Design of a minibinder against small ribosomal subunit protein uS17

The site on small ribosomal subunit protein uS17 posed a mixed chemical problem: its strands and loops exposed aliphatic side chains among basic residues, hydroxyls and backbone groups. A binder had to cover the nonpolar surface without leaving buried polar groups unpaired. All structures and outcomes here came from computational prediction, and none was checked by experiment.

Target sequence: MALKERIGTVVSDKMDKTVVVAVINRYPHPTYKKIVSRTTRYKAHDPENTCVLGDRVKIRETRPLSAHKRWAIEEILNKTSQAKEVKK

Starting 92-residue binder: DNPILDTFLKIYRKTERKMYRLARENIKETKKDVKEDEKFVKEKGYSPENIKRVQKSLYRDLRRIKRSLYRDIRRFERKMRRIYRILVKILV

Predicted structure:
Amino acid sequence: MALKERIGTVVSDKMDKTVVVAVINRYPHPTYKKIVSRTTRYKAHDPENTCVLGDRVKIRETRPLSAHKRWAIEEILNKTSQAKEVKK
Amino acid sequence: DNPILDTFLKIYRKTERKMYRLARENIKETKKDVKEDEKFVKEKGYSPENIKRVQKSLYRDLRRIKRSLYRDIRRFERKMRRIYRILVKILV
């Protein structure tokens, strides 16, 4: 089973080593085979505090790090160079 | 004038209308969720520039989803047109 990945927008970077990522997920509708969408906020582990508000990021599923933190930052997709260092 | 073709077209039109209605409803619901995420960010005390950056990213993702939903319907329409042409050749 491959690790689940999501792509979304950082909507909070106020927590130490954790960011909140808003993801618009697409699902097959079970009855009509139509794709529907929902938004979900994920708490993702960012151990070096590299993400900045508004970054487009890829997160991957991990073992549960806390009750609500089962995701980690895998890649920052639309970050300008050095933006992550300005955050700190 | 062919009952099989007429039935096919009737089912196709009904299905197509339903697909568009469901897509519009889902986009409306998703936009509401995006507005809630926007509010979530605004309540955090970030600068106006940072809020604008988040808004651009969230609404860009919404546009991507909207485009994807309508692309799926157009794919269905192409498949149905292809089937209709085959049915005409067989029945007419």
């Amino acid at each position: 089973m491959a690790l689940k990945e999501r792509i979304g927008t950082v909507v909070s970077d106020k927590m130490d080593k954790t960011v909140v990522v808003a993801v618009i997920n697409r699902y097959p509708h079970p009855t009509y085979k139509k794709i529907v969408s929902r938004t979900t906020r994920y708490k993702a582990h960012d151990p070096e505090n590299t993400c900045v508000l508004g970054d487009r990021v890829k997160i991957r599923e991990t073992r549960p790090l806390s009750a609500h933190k089962r995701w980690a930052i895998e890649e920052i997709l639309n970050k300008t160079s050095q933006a992550k260092e300005v955050k700190k | 004038d062919n009952p099989i073709l007429d039935t096919f077209l009737k089912i196709y039109r009904k299905t197509e209308r339903k697909m568009y209605r469901l897509a519009r409803e889902n986009i409306k619901e998703t936009k509401k969720d995006v507005k809630e995420d926007e509010k979530f960010v605004k309540e955090k005390g970030y600068s106006p520039e940072n809020i604008k950056r988040v808004q651009k990213s969230l609404y860009r993702d919404l546009r991507r989803i909207k485009r994807s939903l309508y692309r799926d319907i157009r794919r269905f329409e192409r498949k149905m047109r292809r089937i209709y042409r085959i049915l005409v050749k067989i029945l007419v």

Each step applied two binder edits to the baseline, the best design up to that point.

Step 1. In p.Arg53Leu + p.Val54Met, both edits lay in binder helix 2. Arg53 had paired with target Asp55 and hydrogen-bonded to the backbone of target Leu53, against which Val54 rested. The change was computed to be strongly unfavorable. No reliable binding mode emerged, so contacts could not explain why.

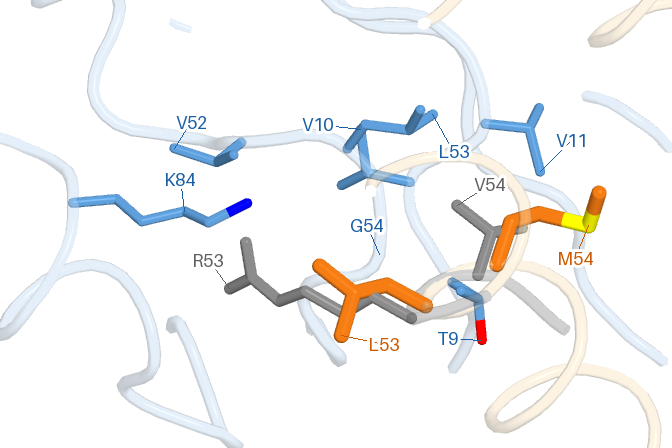
Edits p.Arg53Leu + p.Val54Met, with old side chains gray, new ones orange, and target residues, including Val11, Leu53 and Gly54, blue. Throughout, dashed lines are the polar contacts of just the one model drawn; the text follows the consensus of the predictions, so the two can differ.

Step 2. In helix 1, p.Asn26Glu + p.Asp37Ile replaced an amide that contacted target Val36 and Ser37 and an acid paired with target Arg41. The result was computed to be favorable and became the baseline. Binder Glu26 kept the hydrogen bonds to target Ser37 and added packing there, while Ile37 covered target Val11 and Ala22. Added burial plausibly outweighed the lost salt bridge.

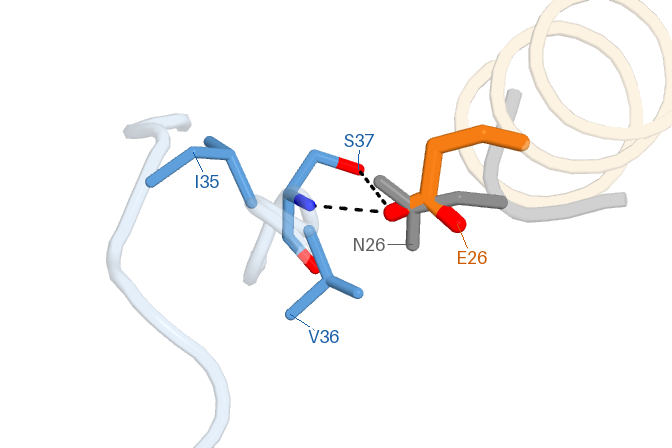
Edit p.Asn26Glu beside target Ile35, Val36 and Ser37.

Step 3. The edits p.Asp33Leu + p.Arg64Tyr changed the hydrogen-bonding partners of target Thr39 and the target Ile24 backbone, respectively. They were computed to be highly unfavorable. Binder Leu33 lay along target Ser37 to Thr39, and Tyr64 found no lasting partner. Nonpolar contact apparently did not repay the lost hydrogen bonds.

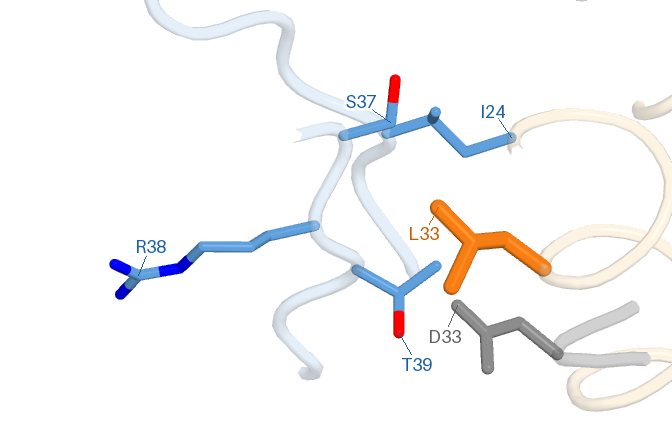
Edit p.Asp33Leu with target Ser37, Arg38 and Thr39.

Step 4. Before p.Ile65Leu + p.Leu69Phe, both helix 2 residues touched target Arg26, and the isoleucine also met target Ile24 and Asn25. The computed effect was roughly neutral, and the baseline stood. Both replacements still met Arg26, with Leu65 reaching target Ser37 and Phe69 target Ile35, suggesting some room for alternative hydrophobic shapes.

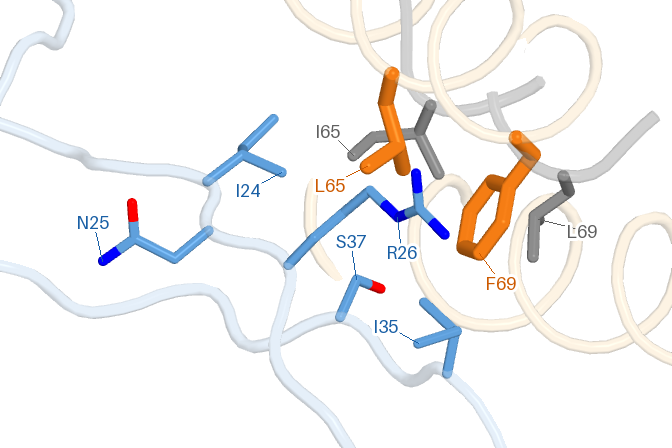
Edits p.Ile65Leu + p.Leu69Phe near target Arg26, Ile35 and Ser37.

Step 5. With p.Glu26Leu + p.Leu69Ile, the binder exchanged the glutamate bonded to target Ser37 and the leucine against target Arg26. This was computed to be unfavorable. Binder Ile69 kept that packing, while Leu26 covered target Ile35 to Ser37 without hydrogen bonds, the probable cost.

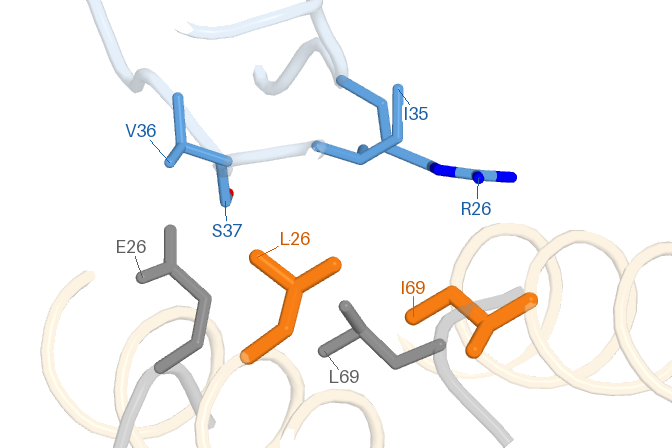
Edits p.Glu26Leu + p.Leu69Ile with target Arg26 and Ile35 to Ser37.

Step 6. The pair p.Leu22Asp + p.Leu69His replaced one leucine that grazed target Lys34 and another that lay against target Arg26. Computed to be favorable, both edits were carried forward. Binder Asp22 stayed peripheral, whereas His69 met target Arg26 and Ile35 and hydrogen-bonded to target Ser37. A polar ring may suit this mixed patch, although neither edit was tested alone.

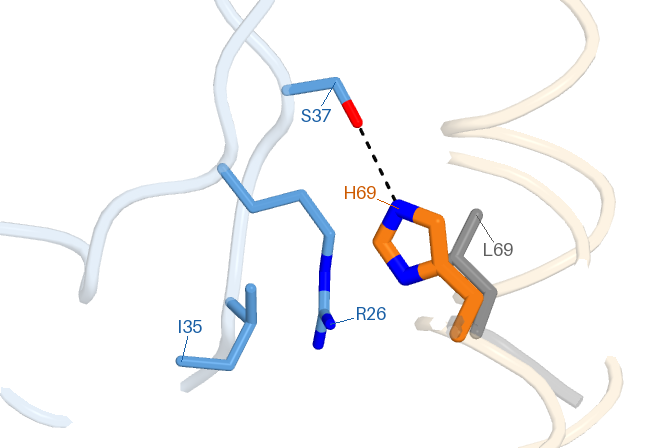
Edit p.Leu69His among target Arg26, Ile35 and Ser37.

Step 7. In p.Asp61Gln + p.Ile65Trp, the outgoing aspartate had paired with target Arg56, and the isoleucine had covered target Ile24 and Arg26. The outcome was computed to be markedly unfavorable. Binder Gln61 hydrogen-bonded to target Thr9 and Ile24, and Trp65 extended to target Ser37, but the salt bridge vanished. Binder Ser68 and His69 also lost target Arg26, perhaps displaced by the bulky indole.

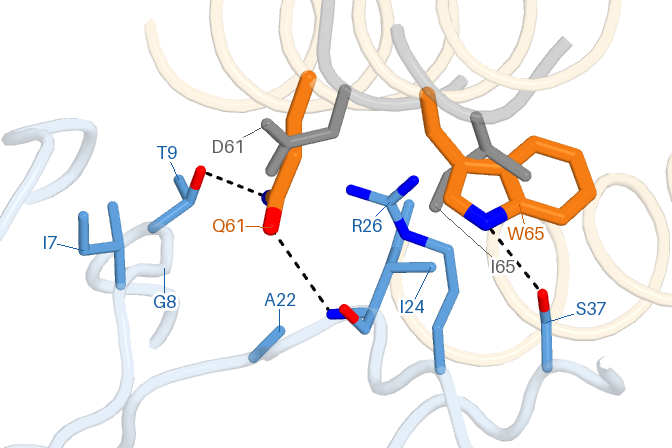
Edits p.Asp61Gln + p.Ile65Trp near target Thr9, Ile24, Arg26 and Ser37.

Step 8. The edits p.Tyr46Asp + p.Val54Ile altered two neighbors of target Leu53; the loop tyrosine had also hydrogen-bonded to target Asp13 and Lys14. Together they were computed to be strongly unfavorable. Binder Ile54 added target Val11, but Asp46 only brushed target Lys14 and Leu53. A short acid probably could not replace the tyrosine's reach and surface.

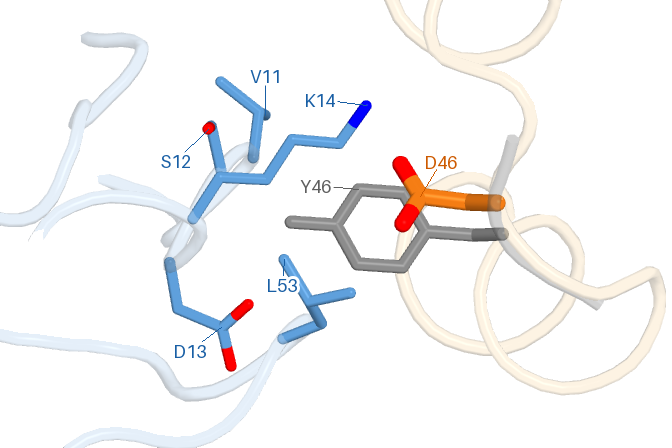
Edit p.Tyr46Asp beside target Asp13, Lys14 and Leu53.

Step 9. In helix 1, p.Phe40Asp + p.Val41Leu changed two residues on target Val11, the phenylalanine also spanning target Ser12, Val20 and Arg41. This variant was computed to be favorable and replaced the baseline. Binder Asp40 formed a salt bridge with target Arg41, while Leu41 made only glancing contact. Giving that arginine an acidic partner again, after step 2 had removed one, may have outweighed the lost aromatic packing.

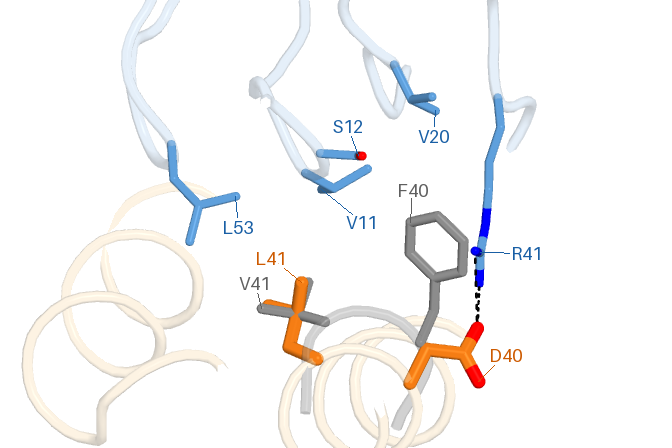
Edits p.Phe40Asp + p.Val41Leu with target Val11, Arg41 and Leu53.

Step 10. Before p.Val34Leu + p.Leu58Arg, the valine skimmed target Ile24 and the leucine rested on target Thr9. The computed effect was very unfavorable. Binder Leu34 held no consistent contact, and Arg58 added a hydrogen bond to target Thr39. Binder Glu26 and Arg64 lost their bonds to the target backbone, suggesting that the larger side chains shifted the fit.

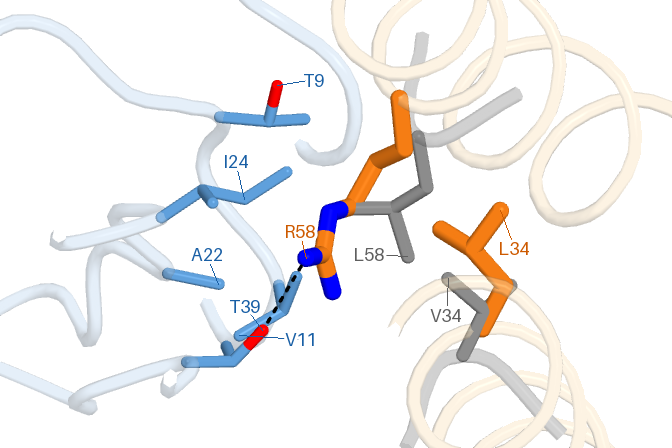
Edits p.Val34Leu + p.Leu58Arg near target Thr9, Ile24 and Thr39.

Step 11. The pair p.Ile37Pro + p.Ser57Asp replaced the isoleucine on target Val11 and the serine bonded to target Thr9 and Arg56. It was computed to be highly unfavorable. The binder could not be placed with confidence. Proline may have distorted helix 1, though the aspartate could also have contributed.

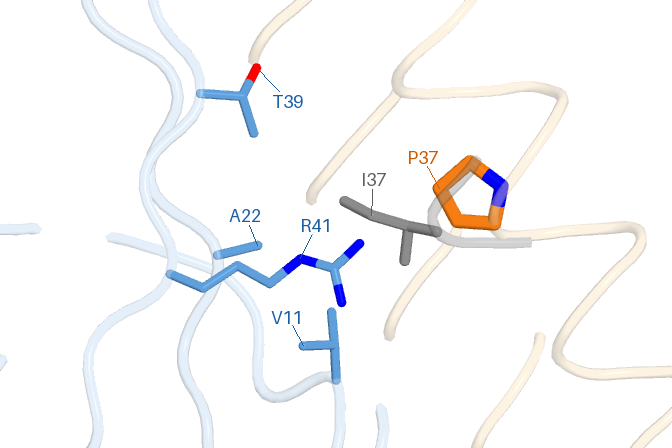
Edit p.Ile37Pro, overlaid on the baseline pose, with target Val11, Ala22, Thr39 and Arg41.

Step 12. The edits p.Glu26Asn + p.His69Leu restored two starting residues in place of side chains hydrogen-bonded to target Ser37. The reversion was computed to be strongly unfavorable. Binder Asn26 still bonded to Ser37, but Leu69 touched only target Arg26. This pointed toward the histidine's contacts, without excluding a role for the glutamate's charge.

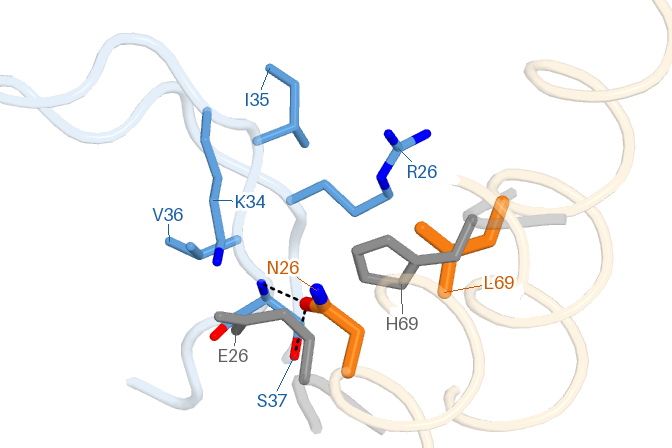
Edits p.Glu26Asn + p.His69Leu beside target Arg26 and Lys34 to Ser37.

Step 13. With p.Ile65Asp + p.His69Asp, acids replaced residues that together covered target Ile24 to Arg26, Ile35 and Ser37. A large unfavorable effect was computed. Both aspartates formed salt bridges with target Arg26, but no longer covered the two target isoleucines. Charge pairing seemingly could not substitute for that packing.

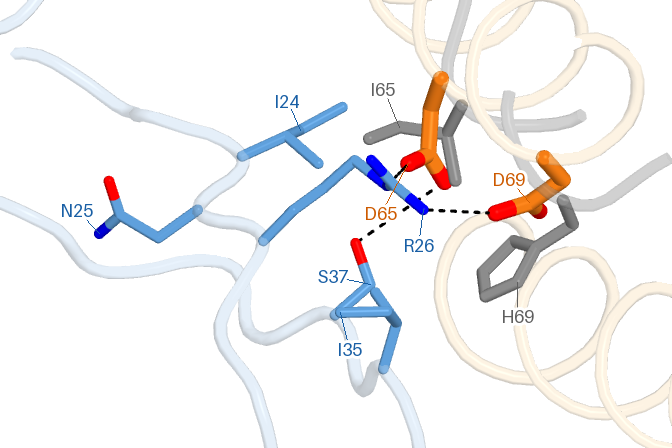
Edits p.Ile65Asp + p.His69Asp with target Ile24, Arg26, Ile35 and Ser37.

Step 14. In p.Asp22Tyr + p.Asp33Thr, the first aspartate had hardly reached target Lys34, and the second had hydrogen-bonded to target Thr39. The pair was computed to be unfavorable. Binder Tyr22 engaged target Lys34 and the Ile35 backbone, but Thr33 lacked the hydrogen bond, and binder Asp40 lost its salt bridge. These losses likely exceeded the peripheral gain.

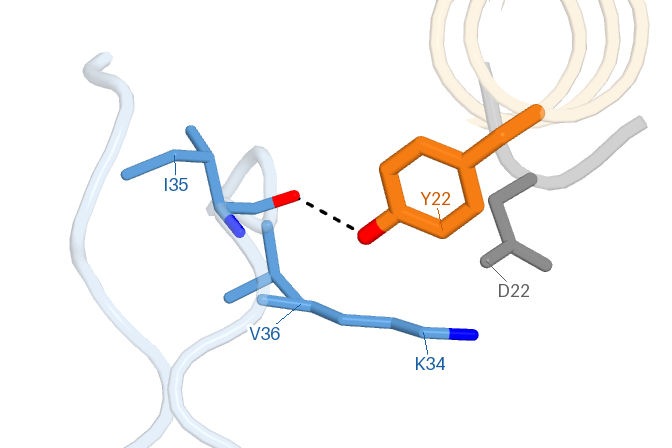
Edit p.Asp22Tyr near target Lys34, Ile35 and Val36.

Step 15. The edits p.Leu58Glu + p.Asp61Glu changed the leucine on target Thr9 and the aspartate contacting target Ile24 and Arg56. They were computed to be markedly unfavorable. No dependable pose was obtained, so a penalty for burying charge at binder position 58 remained conjecture.

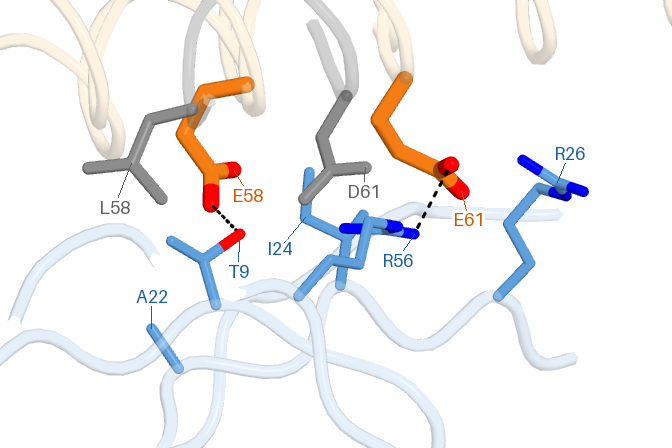
Edits p.Leu58Glu + p.Asp61Glu with target Thr9, Ile24 and Arg56.

Step 16. Before p.Ile65Leu + p.Asp72Glu, the isoleucine lay along target Ile24 to Arg26, and the aspartate paired with that arginine. The substitutions were computed to be strongly unfavorable. Binder Leu65 retained packing, but Glu72 made no salt bridge. Since Leu65 had been tolerated in step 4, albeit with different neighbors, the longer acid was the likelier cause.

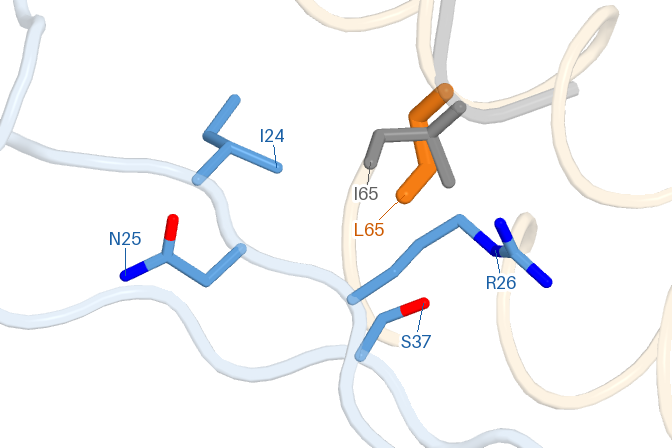
Edit p.Ile65Leu beside target Ile24, Asn25, Arg26 and Ser37.

Step 17. The pair p.Leu41Tyr + p.Val54Ile enlarged a leucine loosely adjoining target Val11 and Leu53 and a valine resting on the latter. It was computed to be very unfavorable. Both new residues met target Val11, with Tyr41 bonding to its backbone, while binder Ile37 lost contact there. Crowding was a possible explanation.

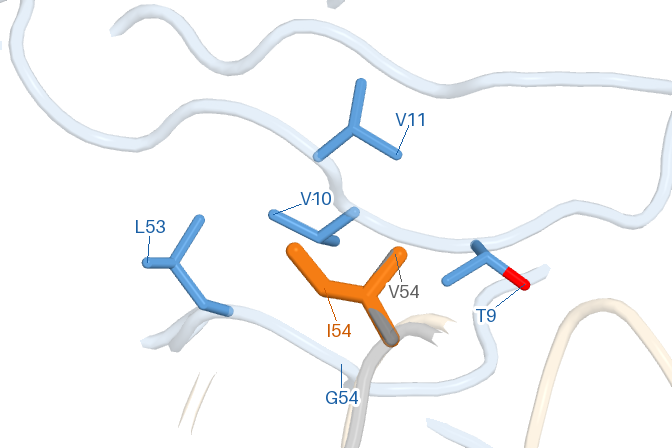
Edit p.Val54Ile near target Thr9, Val11 and Leu53.

The best design was the step 9 baseline, computed to be far more favorable than the start. It carried p.Leu22Asp + p.Asn26Glu + p.Asp37Ile + p.Phe40Asp + p.Val41Leu + p.Leu69His.

Final sequence: DNPILDTFLKIYRKTERKMYRDAREEIKETKKDVKEIEKDLKEKGYSPENIKRVQKSLYRDLRRIKRSHYRDIRRFERKMRRIYRILVKILV

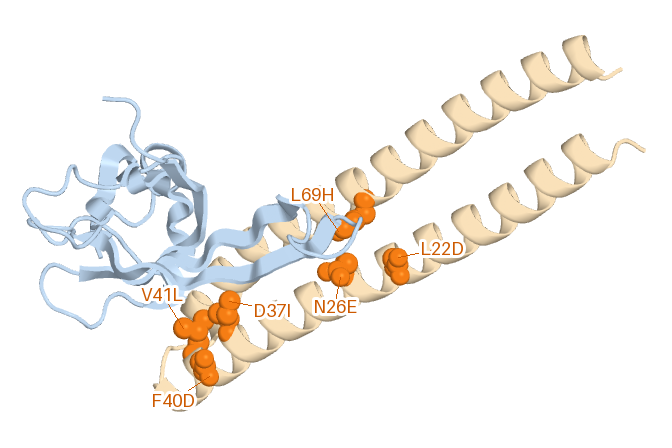
The final complex, with the target pale blue, the binder pale orange, and side chains differing from the start as orange spheres.

The predictions favored well-placed acids opposite the target's arginines: binder Asp40 at Arg41, Asp61 at Arg56 and Asp72 at Arg26. Between them, they favored aliphatic side chains, with binder Ile37 on target Val11, Val54 on Leu53, Leu58 on Thr9 and Ile65 on Ile24. Hydrogen bonds completed the modelled interface, linking binder Glu26 and His69 to target Ser37, Asp33 to Thr39, Tyr46 to Asp13, Ser57 to Thr9 and Arg56, and Arg53 and Arg64 to the target backbone.

The predictions disfavored enlarging binder position 54, charging position 58, placing tryptophan at 65 or acids at 65 and 69, lengthening the acids at 61 and 72, putting proline at 37, and trading hydrogen bonds for nonpolar contact alone. Because edits came in pairs, each single-position preference remained an inference.